# Substitutions in a minibinder against a terminase small subunit

A glutamine stood out among the leucines and isoleucines of the binding site, offering hydrogen bonds on a greasy helical surface with charged edges. The target was the terminase small subunit from Alphaproteobacteria, and the binder was an 86-residue minibinder. Every structure and binding outcome described here was predicted by computation, not measured.

Target sequence: MQVRRKMIGGQECYEIVEAFHHRGKVEYRSVVPLGTDPDPEESLRKHQESLIDVTRALIRLQPLQDADPAIRRKCDTLASRLKDEQERIGLLIDAIERLDDADAGGDAAQPENEETPEAEKP

Starting binder sequence: NRASSRRRRLRKRRIFQAIITFLRRLYDAARSGEDREEVKKEAIRYFRERMGDYPELLRLFEKLLKGGFTVDSLEDFIRELLRALR

Folding the sequences together gives this model.
Amino acid sequence: MQVRRKMIGGQECYEIVEAFHHRGKVEYRSVVPLGTDPDPEESLRKHQESLIDVTRALIRLQPLQDADPAIRRKCDTLASRLKDEQERIGLLIDAIERLDDADAGGDAAQPENEETPEAEKP
Amino acid sequence: NRASSRRRRLRKRRIFQAIITFLRRLYDAARSGEDREEVKKEAIRYFRERMGDYPELLRLFEKLLKGGFTVDSLEDFIRELLRALR
Repeated sequence: MQVRRKMIGGQECYEIVEAFHHRGKVEYRSVVPLGTDPDPEESLRKHQESLIDVTRALIRLQPLQDADPAIRRKCDTLASRLKDEQERIGLLIDAIERLDDADAGGDAAQPENEETPEAEKP
Repeated sequence: NRASSRRRRLRKRRIFQAIITFLRRLYDAARSGEDREEVKKEAIRYFRERMGDYPELLRLFEKLLKGGFTVDSLEDFIRELLRALR
């Protein structure tokens, strides 16, 4: 498990990746994107702040939704966002713990950042 | 050490996720067919076991459940929880 840098459209983006064996080769797969923030705990804080904002909005609007179809649609959107943020946060927490386990179990010689994201080059 | 401190912070964040999951279940209870009072009882059992190391959070959570899920009580709880997550 490691944080990898990835260039998308000229912008530095980050993701947590894990190595796996496929057809006799070591390959990498994305576990969770971090966006433009290389620090997984900072990404986690930002998503938790978003979750709290969504939760507050949903709590305030929920009693009014039966009287107004526009409010009901907004509540449905907020509920979907709440679910998405919770899933992202769960993935981030699990990934940070796995990063800690890799550090505690010994250092890999592998770099934490890669120079060439697979998605941008053939 | 840093790994131990991080694990403690992550455990607090997992507790926060579980609280939000129970709030979602209460929000959806009429649609899902779940009994609100049973969801509340389940939440209290779950958090008494896990919030023993965080007595201020347990008190805030019990206050929330006793006071009902009003906008004001939830905003107070969320504010105190954010402070505890720092």

Binder helix 1 ran past that glutamine, target Q86, while helix 4 lay against target I52, I59 and R60. Each variant was made from the parent, meaning the best design up to that point, and compared with it. Substitution positions always refer to the binder.

1. The first variant combined I to V at position 20 with E to D at position 75. In helix 1, I20 had touched target L51, L82 and Q86; in helix 4, E75 had formed a salt bridge with target R60. This binder was predicted to bind more weakly than the parent. V20 kept the same partners, but D75 switched to target R56, and binder L82 left target I52. Either shortened side chain could have loosened the fit.

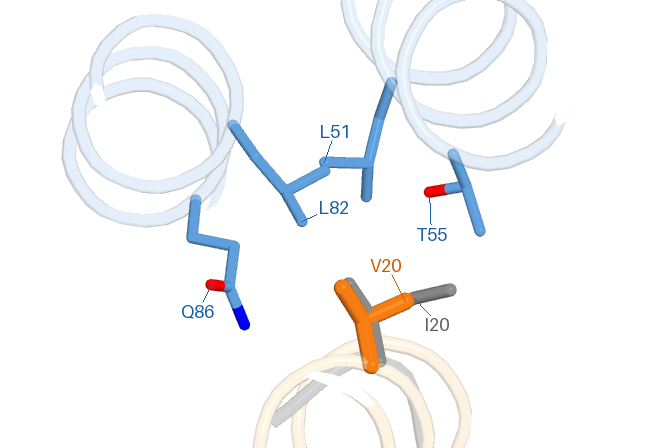
I to V at position 20 near target L51, L82 and Q86, with the old binder overlaid on the new pose (old side chain gray, new orange, target residues blue). Each close-up shows one of several predicted models, with close polar atoms joined by dashes; some don't hold up in repeat predictions, and the text doesn't count them.

2. Q to R at position 17 replaced a helix 1 residue that touched target I89 and made a backbone hydrogen bond with target Q86. Predicted binding deteriorated sharply. The binder could not be placed reliably, so the cause was uncertain, though a long, charged side chain may have suited this largely nonpolar patch poorly.

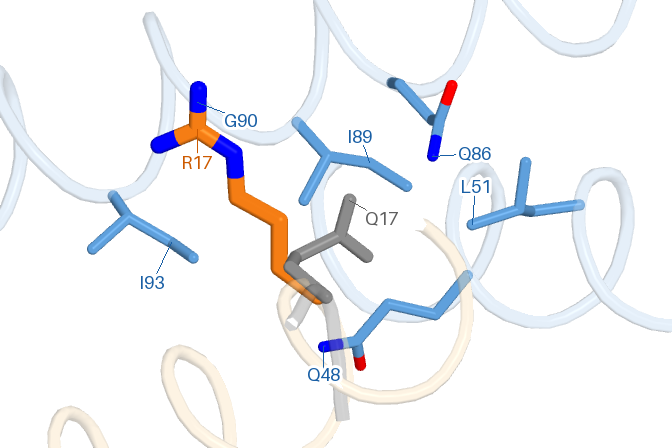
Q to R at position 17, with target Q86, I89 and I93.

3. Q to V at position 17 removed the same glutamine, alongside D to E at position 35, a loop site with no lasting target contact. The modelled interface was plausibly less stable. Again no trustworthy arrangement emerged, leaving no contacts to explain the result.

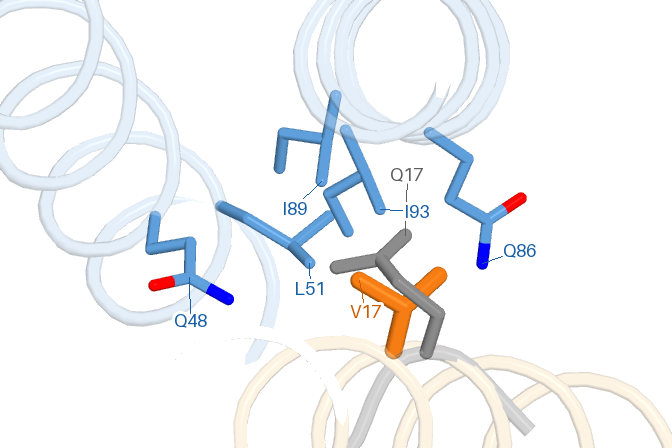
Q to V at position 17, with target L51, Q86 and I89.

4. Helix 1 received R to A at position 13 and R to L at position 31. R13 had contacted target L44 and Q48 close to positively charged R45, while R31 had bonded with target Q65 and D76 close to R72. This binder was predicted to bind about as strongly as the parent, which was retained. A13 touched target I93, and L31 touched target Q62. Reduced charge repulsion may have offset the lost polar bonds.

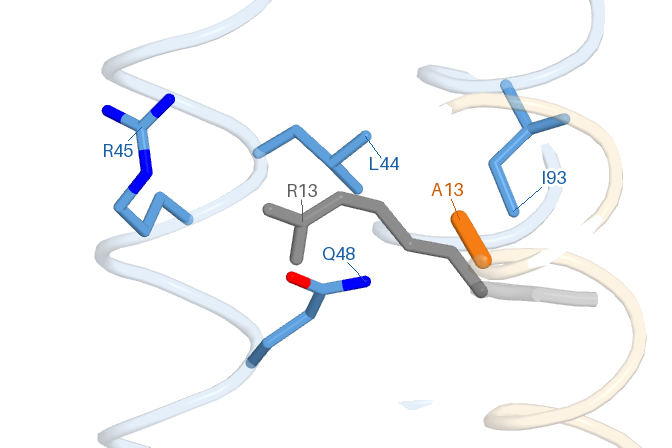
R to A at position 13, with target L44, R45, Q48 and I93.

5. Helix 4 received I to L at position 78 and R to D at position 79. I78 had touched only target I52, and R79 had no regular partner. Predicted binding improved, and this variant became the parent. L78 nestled against target I52, T55, R56 and I59, while D79 formed a salt bridge with target R56. Broader packing and complementary charge could both have helped.

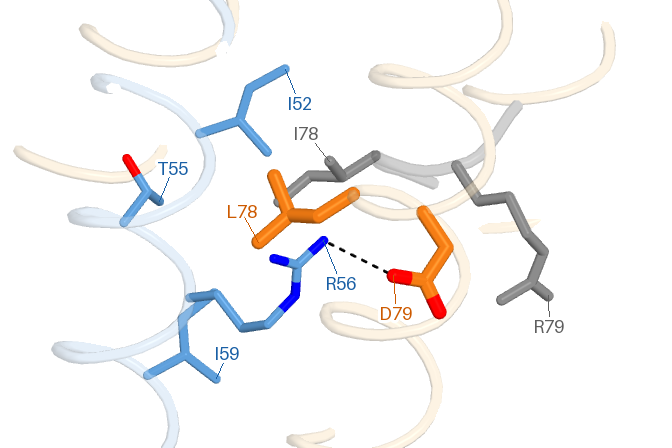
I to L at position 78 and R to D at position 79, with target I52, T55, R56 and I59.

6. L to K at position 74 came with R to H at position 86. L74, in helix 4, had rested on target I59; the binder's terminal R86 had paired with target E49 near R45. The modelled interface was plausibly as stable as before, and the parent stayed. K74 still touched target I59, perhaps through its hydrocarbon stem, and H86 lay against target R45.

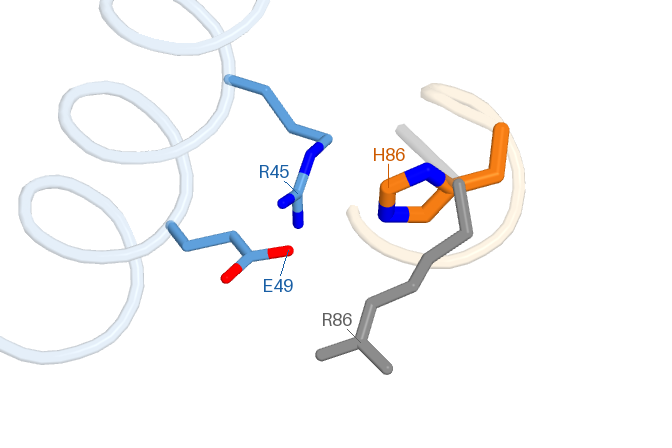
R to H at position 86, with target R45 and E49.

7. Next came R to Q at position 13 and L to Y at position 82. R13 had contacted target L44, R45 and Q48, and binder L82, in helix 4, had touched target E49 and I52. Predicted binding roughly matched the parent's, so neither substitution was kept. Q13 preserved a hydrogen bond to target Q48, while Y82 kept its neighbors and hydrogen-bonded to target E49. Both seemed adequate stand-ins.

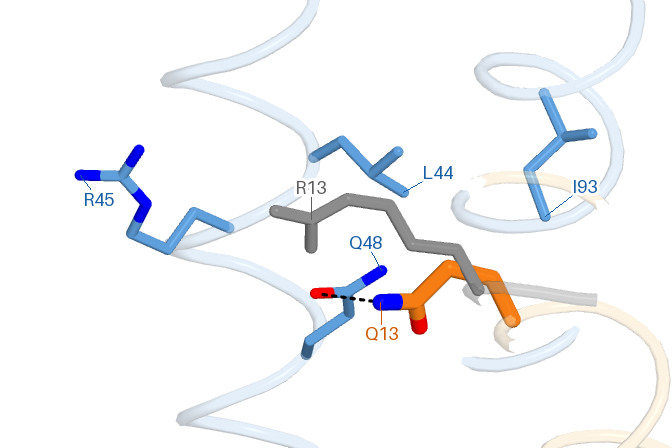
R to Q at position 13, with target L44, R45 and Q48.

8. L to S at position 23 altered a helix 1 residue that only grazed target T55. Relative to the parent, computed binding deteriorated. S23 made no persistent contact, and neighboring binder R24 lost target L82 and K83. The leucine may have helped hold the binder's helices in place, a job poorly suited to small, polar serine.

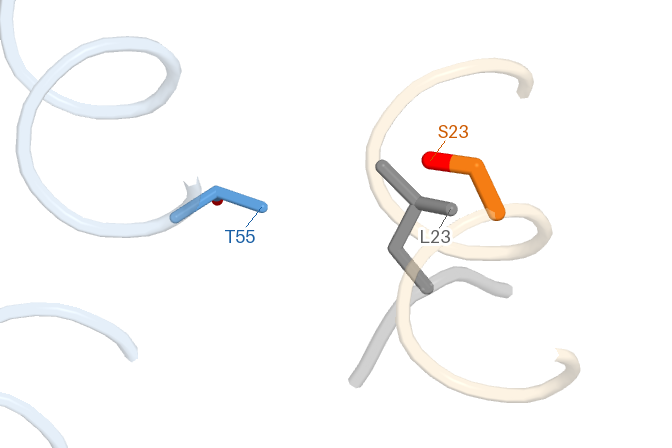
L to S at position 23, with target T55.

9. This variant carried R to F at position 24, E to W at position 75 and D to Y at position 79. R24, in helix 1, had touched target L82 and K83, while the acids had paired with target R60 and R56, respectively. The modelled interface was plausibly less stable. F24 met target L58 and L82, W75 met target I52, T55 and R56, and Y79 hydrogen-bonded to that arginine. The aromatic contacts apparently did not repay the lost salt bridges.

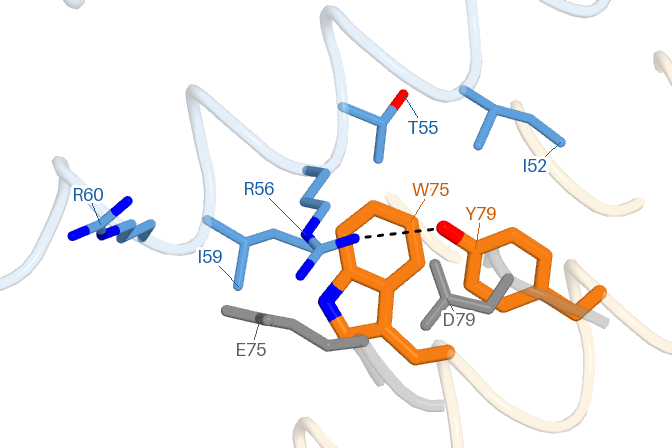
E to W at position 75 and D to Y at position 79, with target I52, R56 and R60.

10. A to R at position 3, Q to V at position 17 and I to K at position 44 came together. Of the old residues, only Q17 had consistently touched the target, at Q86 and I89. This binder was predicted to bind more strongly and became the parent. R3, early in helix 1, reached target D100 and A104; V17 lay against target Q86 and I89; K44, in helix 2, stayed off the interface. The new packing may have helped, but V17 had also appeared in variant 3, so its value probably depended on its companions.

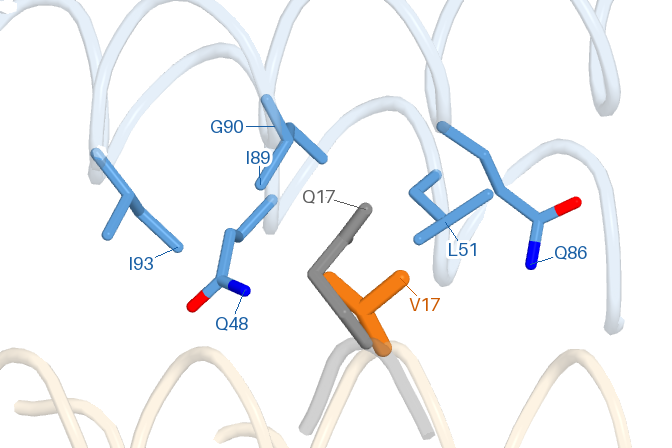
Q to V at position 17, with target Q86, I89 and I93.

11. R to A at position 13 was paired with I to V at position 20. R13 had contacted target L44 and Q48 near R45, and I20 had touched target L51 and L82. Predicted binding persisted essentially unchanged, and the parent stayed. A13 again met target I93, while V20 kept the isoleucine's partners. The effects may have been small or may have cancelled.

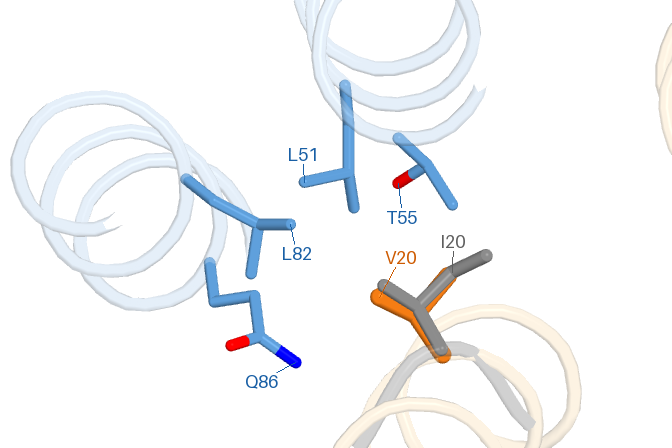
I to V at position 20, with target L51 and L82.

12. R to K at position 7 accompanied L to W at position 74. R7, in helix 1, had formed a salt bridge with target D101, and L74 had rested on target I59. The modelled interface was far less stable. K7 scarcely reached target D101, and although W74 touched target I59, binder L78 no longer did. The missing salt bridge, crowding by tryptophan, or both could have been responsible.

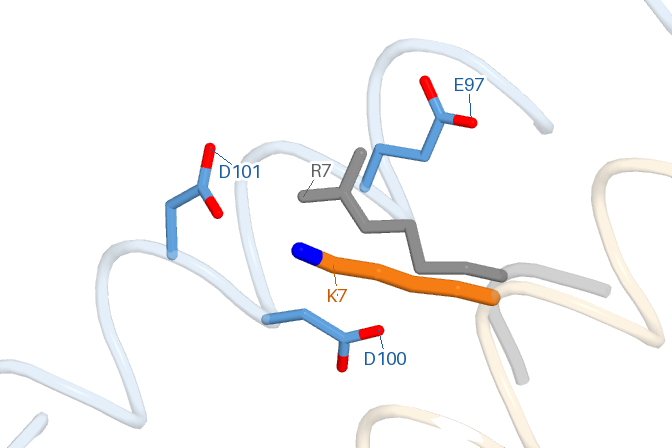
R to K at position 7, with target E97, D100 and D101.

13. The substitutions here were E to I at position 75, L to F at position 85 and R to F at position 86. E75 and R86 had paired with target R60 and E49, respectively, while L85, in helix 4, had brushed target I52. This binder was predicted to bind more weakly than the parent. I75 touched target R56, I59 and R60, F85 found no stable partner, and F86 lay on target R45, Q48 and E49. Nonpolar groups probably suited these charged edges less well.

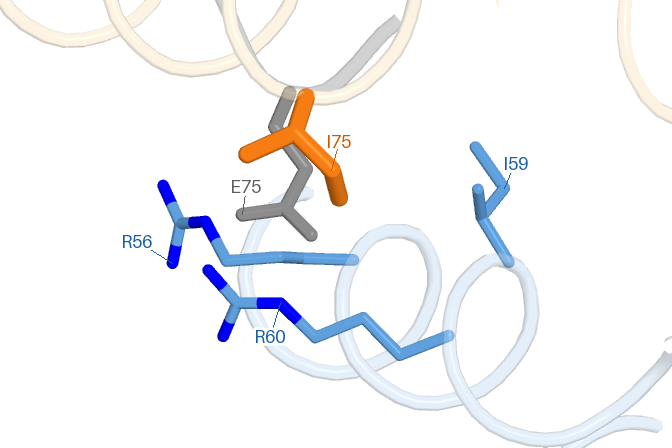
E to I at position 75, with target R56, I59 and R60.

14. R to I at position 3 was combined with F to Y at position 16 and L to F at position 78. R3 had touched target D100 and A104, F16 in helix 1 had grazed target Q48, and L78 had contacted target T55, R56 and I59. Predicted binding deteriorated greatly. I3 kept only target A104, Y16 remained marginal, and F78 added target I52. Binder V17 and I20 also changed partners, suggesting a shifted helix 1, though no single substitution could be blamed.

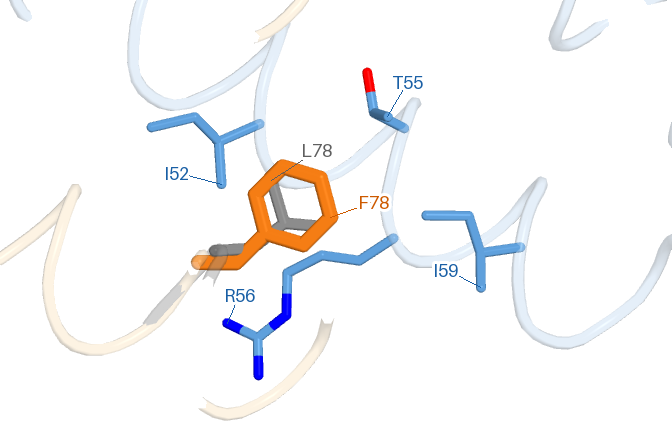
L to F at position 78, with target I52, T55, R56 and I59.

15. E to Q at position 75 neutralized the acid that had touched target R56 and paired with target R60. The modelled interface was plausibly as stable as before, and E75 was retained. Q75 hydrogen-bonded to the backbone of target R56, suggesting that another polar contact could replace this salt bridge.

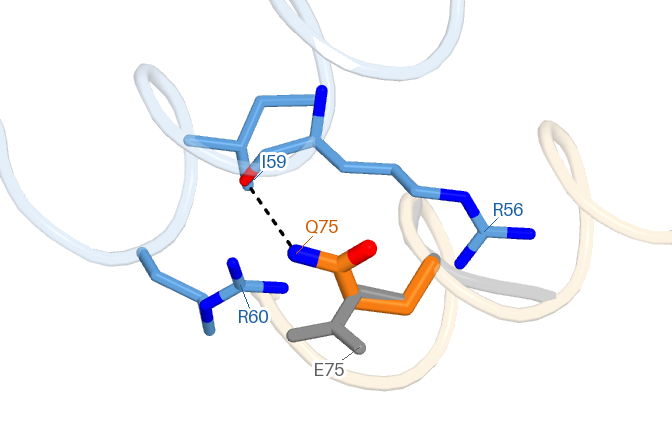
E to Q at position 75, with target R56, I59 and R60.

16. R to A at position 13 was made alone, removing the arginine that contacted target L44 and Q48 beside R45. This binder was predicted to bind more strongly and became the parent. A13 settled against target I93. Relief from like-charge repulsion, together with that packing, probably outweighed the lost hydrogen bond to target Q48. In variants 4 and 11, the accompanying substitutions may have masked this benefit.

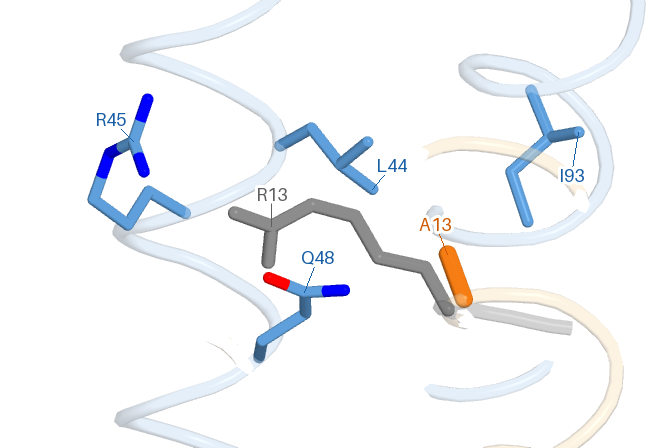
R to A at position 13, with target L44, R45, Q48 and I93.

17. F to R at position 16 replaced a ring that now lay against target Q48, L51 and I52. Relative to the parent, predicted binding deteriorated. R16 hydrogen-bonded to target Q48 but gave up the packing, and binder I20 lost target L82. This patch appeared to prefer a hydrophobic partner.

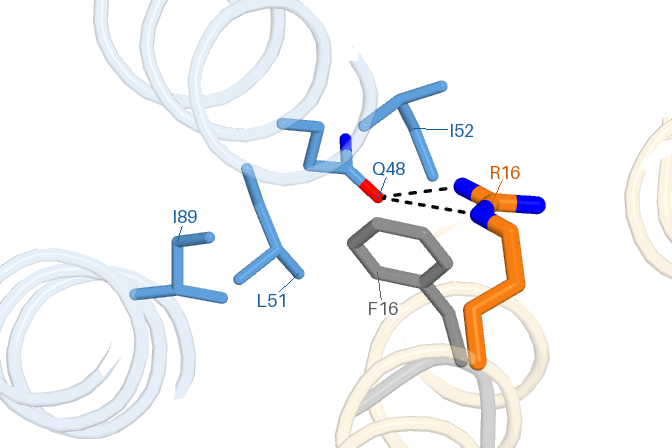
F to R at position 16, with target Q48, L51 and I52.

18. L to W at position 74 came with L to A at position 78. Both leucines had touched target I59, and L78 had also covered target I52, T55 and R56. The modelled interface was plausibly less stable. W74 spread across that whole patch, while A78 kept only target I52. Binder V71 lost target I59, suggesting that relocating the bulk disturbed the seating of helix 4.

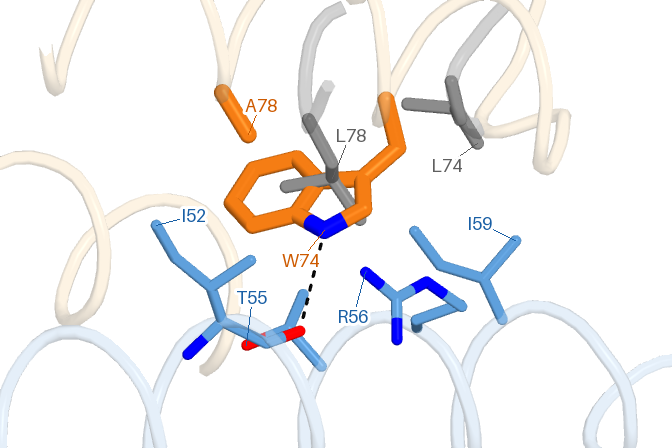
L to W at position 74 and L to A at position 78, with target I52, T55, R56 and I59.

19. D to W at position 79 replaced the acid paired with target R56. This binder was predicted to bind more weakly than the parent. W79 made no lasting target contact, and binder L78 lost target I59. Made alone, this substitution supported the inference that the aspartate's salt bridge was useful.

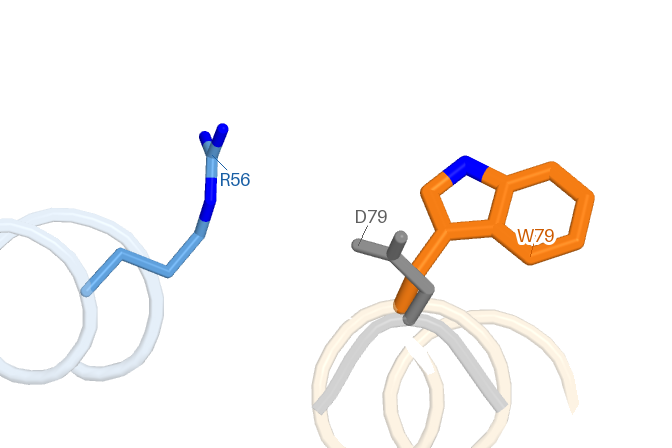
D to W at position 79, with target R56.

The best design was variant 16, predicted to bind far better than the start. It carried L78 and D79 from variant 5, R3, V17 and K44 from variant 10, and its own A13.

Final binder sequence: NRRSSRRRRLRKARIFVAIITFLRRLYDAARSGEDREEVKKEAKRYFRERMGDYPELLRLFEKLLKGGFTVDSLEDFLDELLRALR

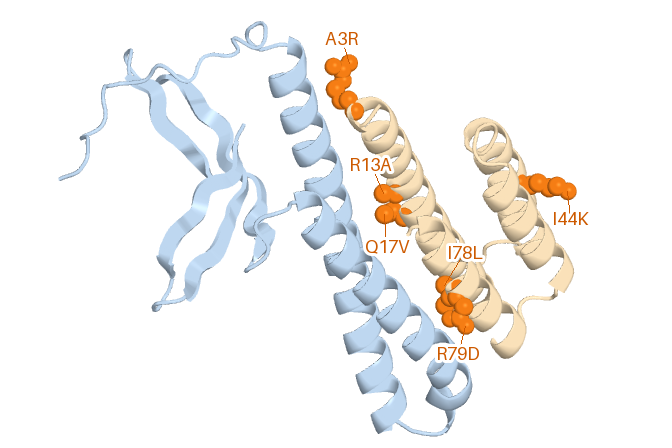
The final complex, with the target pale blue, the binder pale orange and the side chains that differ from the start as orange spheres.

Overall, the predictions favored a hydrophobic center with complementary charges around it. On binder helix 1, that meant a small A13 against target I93, F16 against target L51 and I52, and I20 against target L51 and L82, with L23 as a likely support. Binder V17 and T21 met target Q86, although valine's own contribution was never isolated. Binder R6, R9 and R14 paired with target acids but were never varied.

On helix 4, the predictions favored leucines at positions 74 and 78 over the surface around target I59, an aspartate at 79 facing target R56, and glutamate or glutamine at 75. They disfavored arginine at binder positions 13, 16 and especially 17, serine at 23 and tryptophan at 79. Aromatic side chains at 74, 75 or 78 also looked best avoided, although that evidence came only from combined substitutions.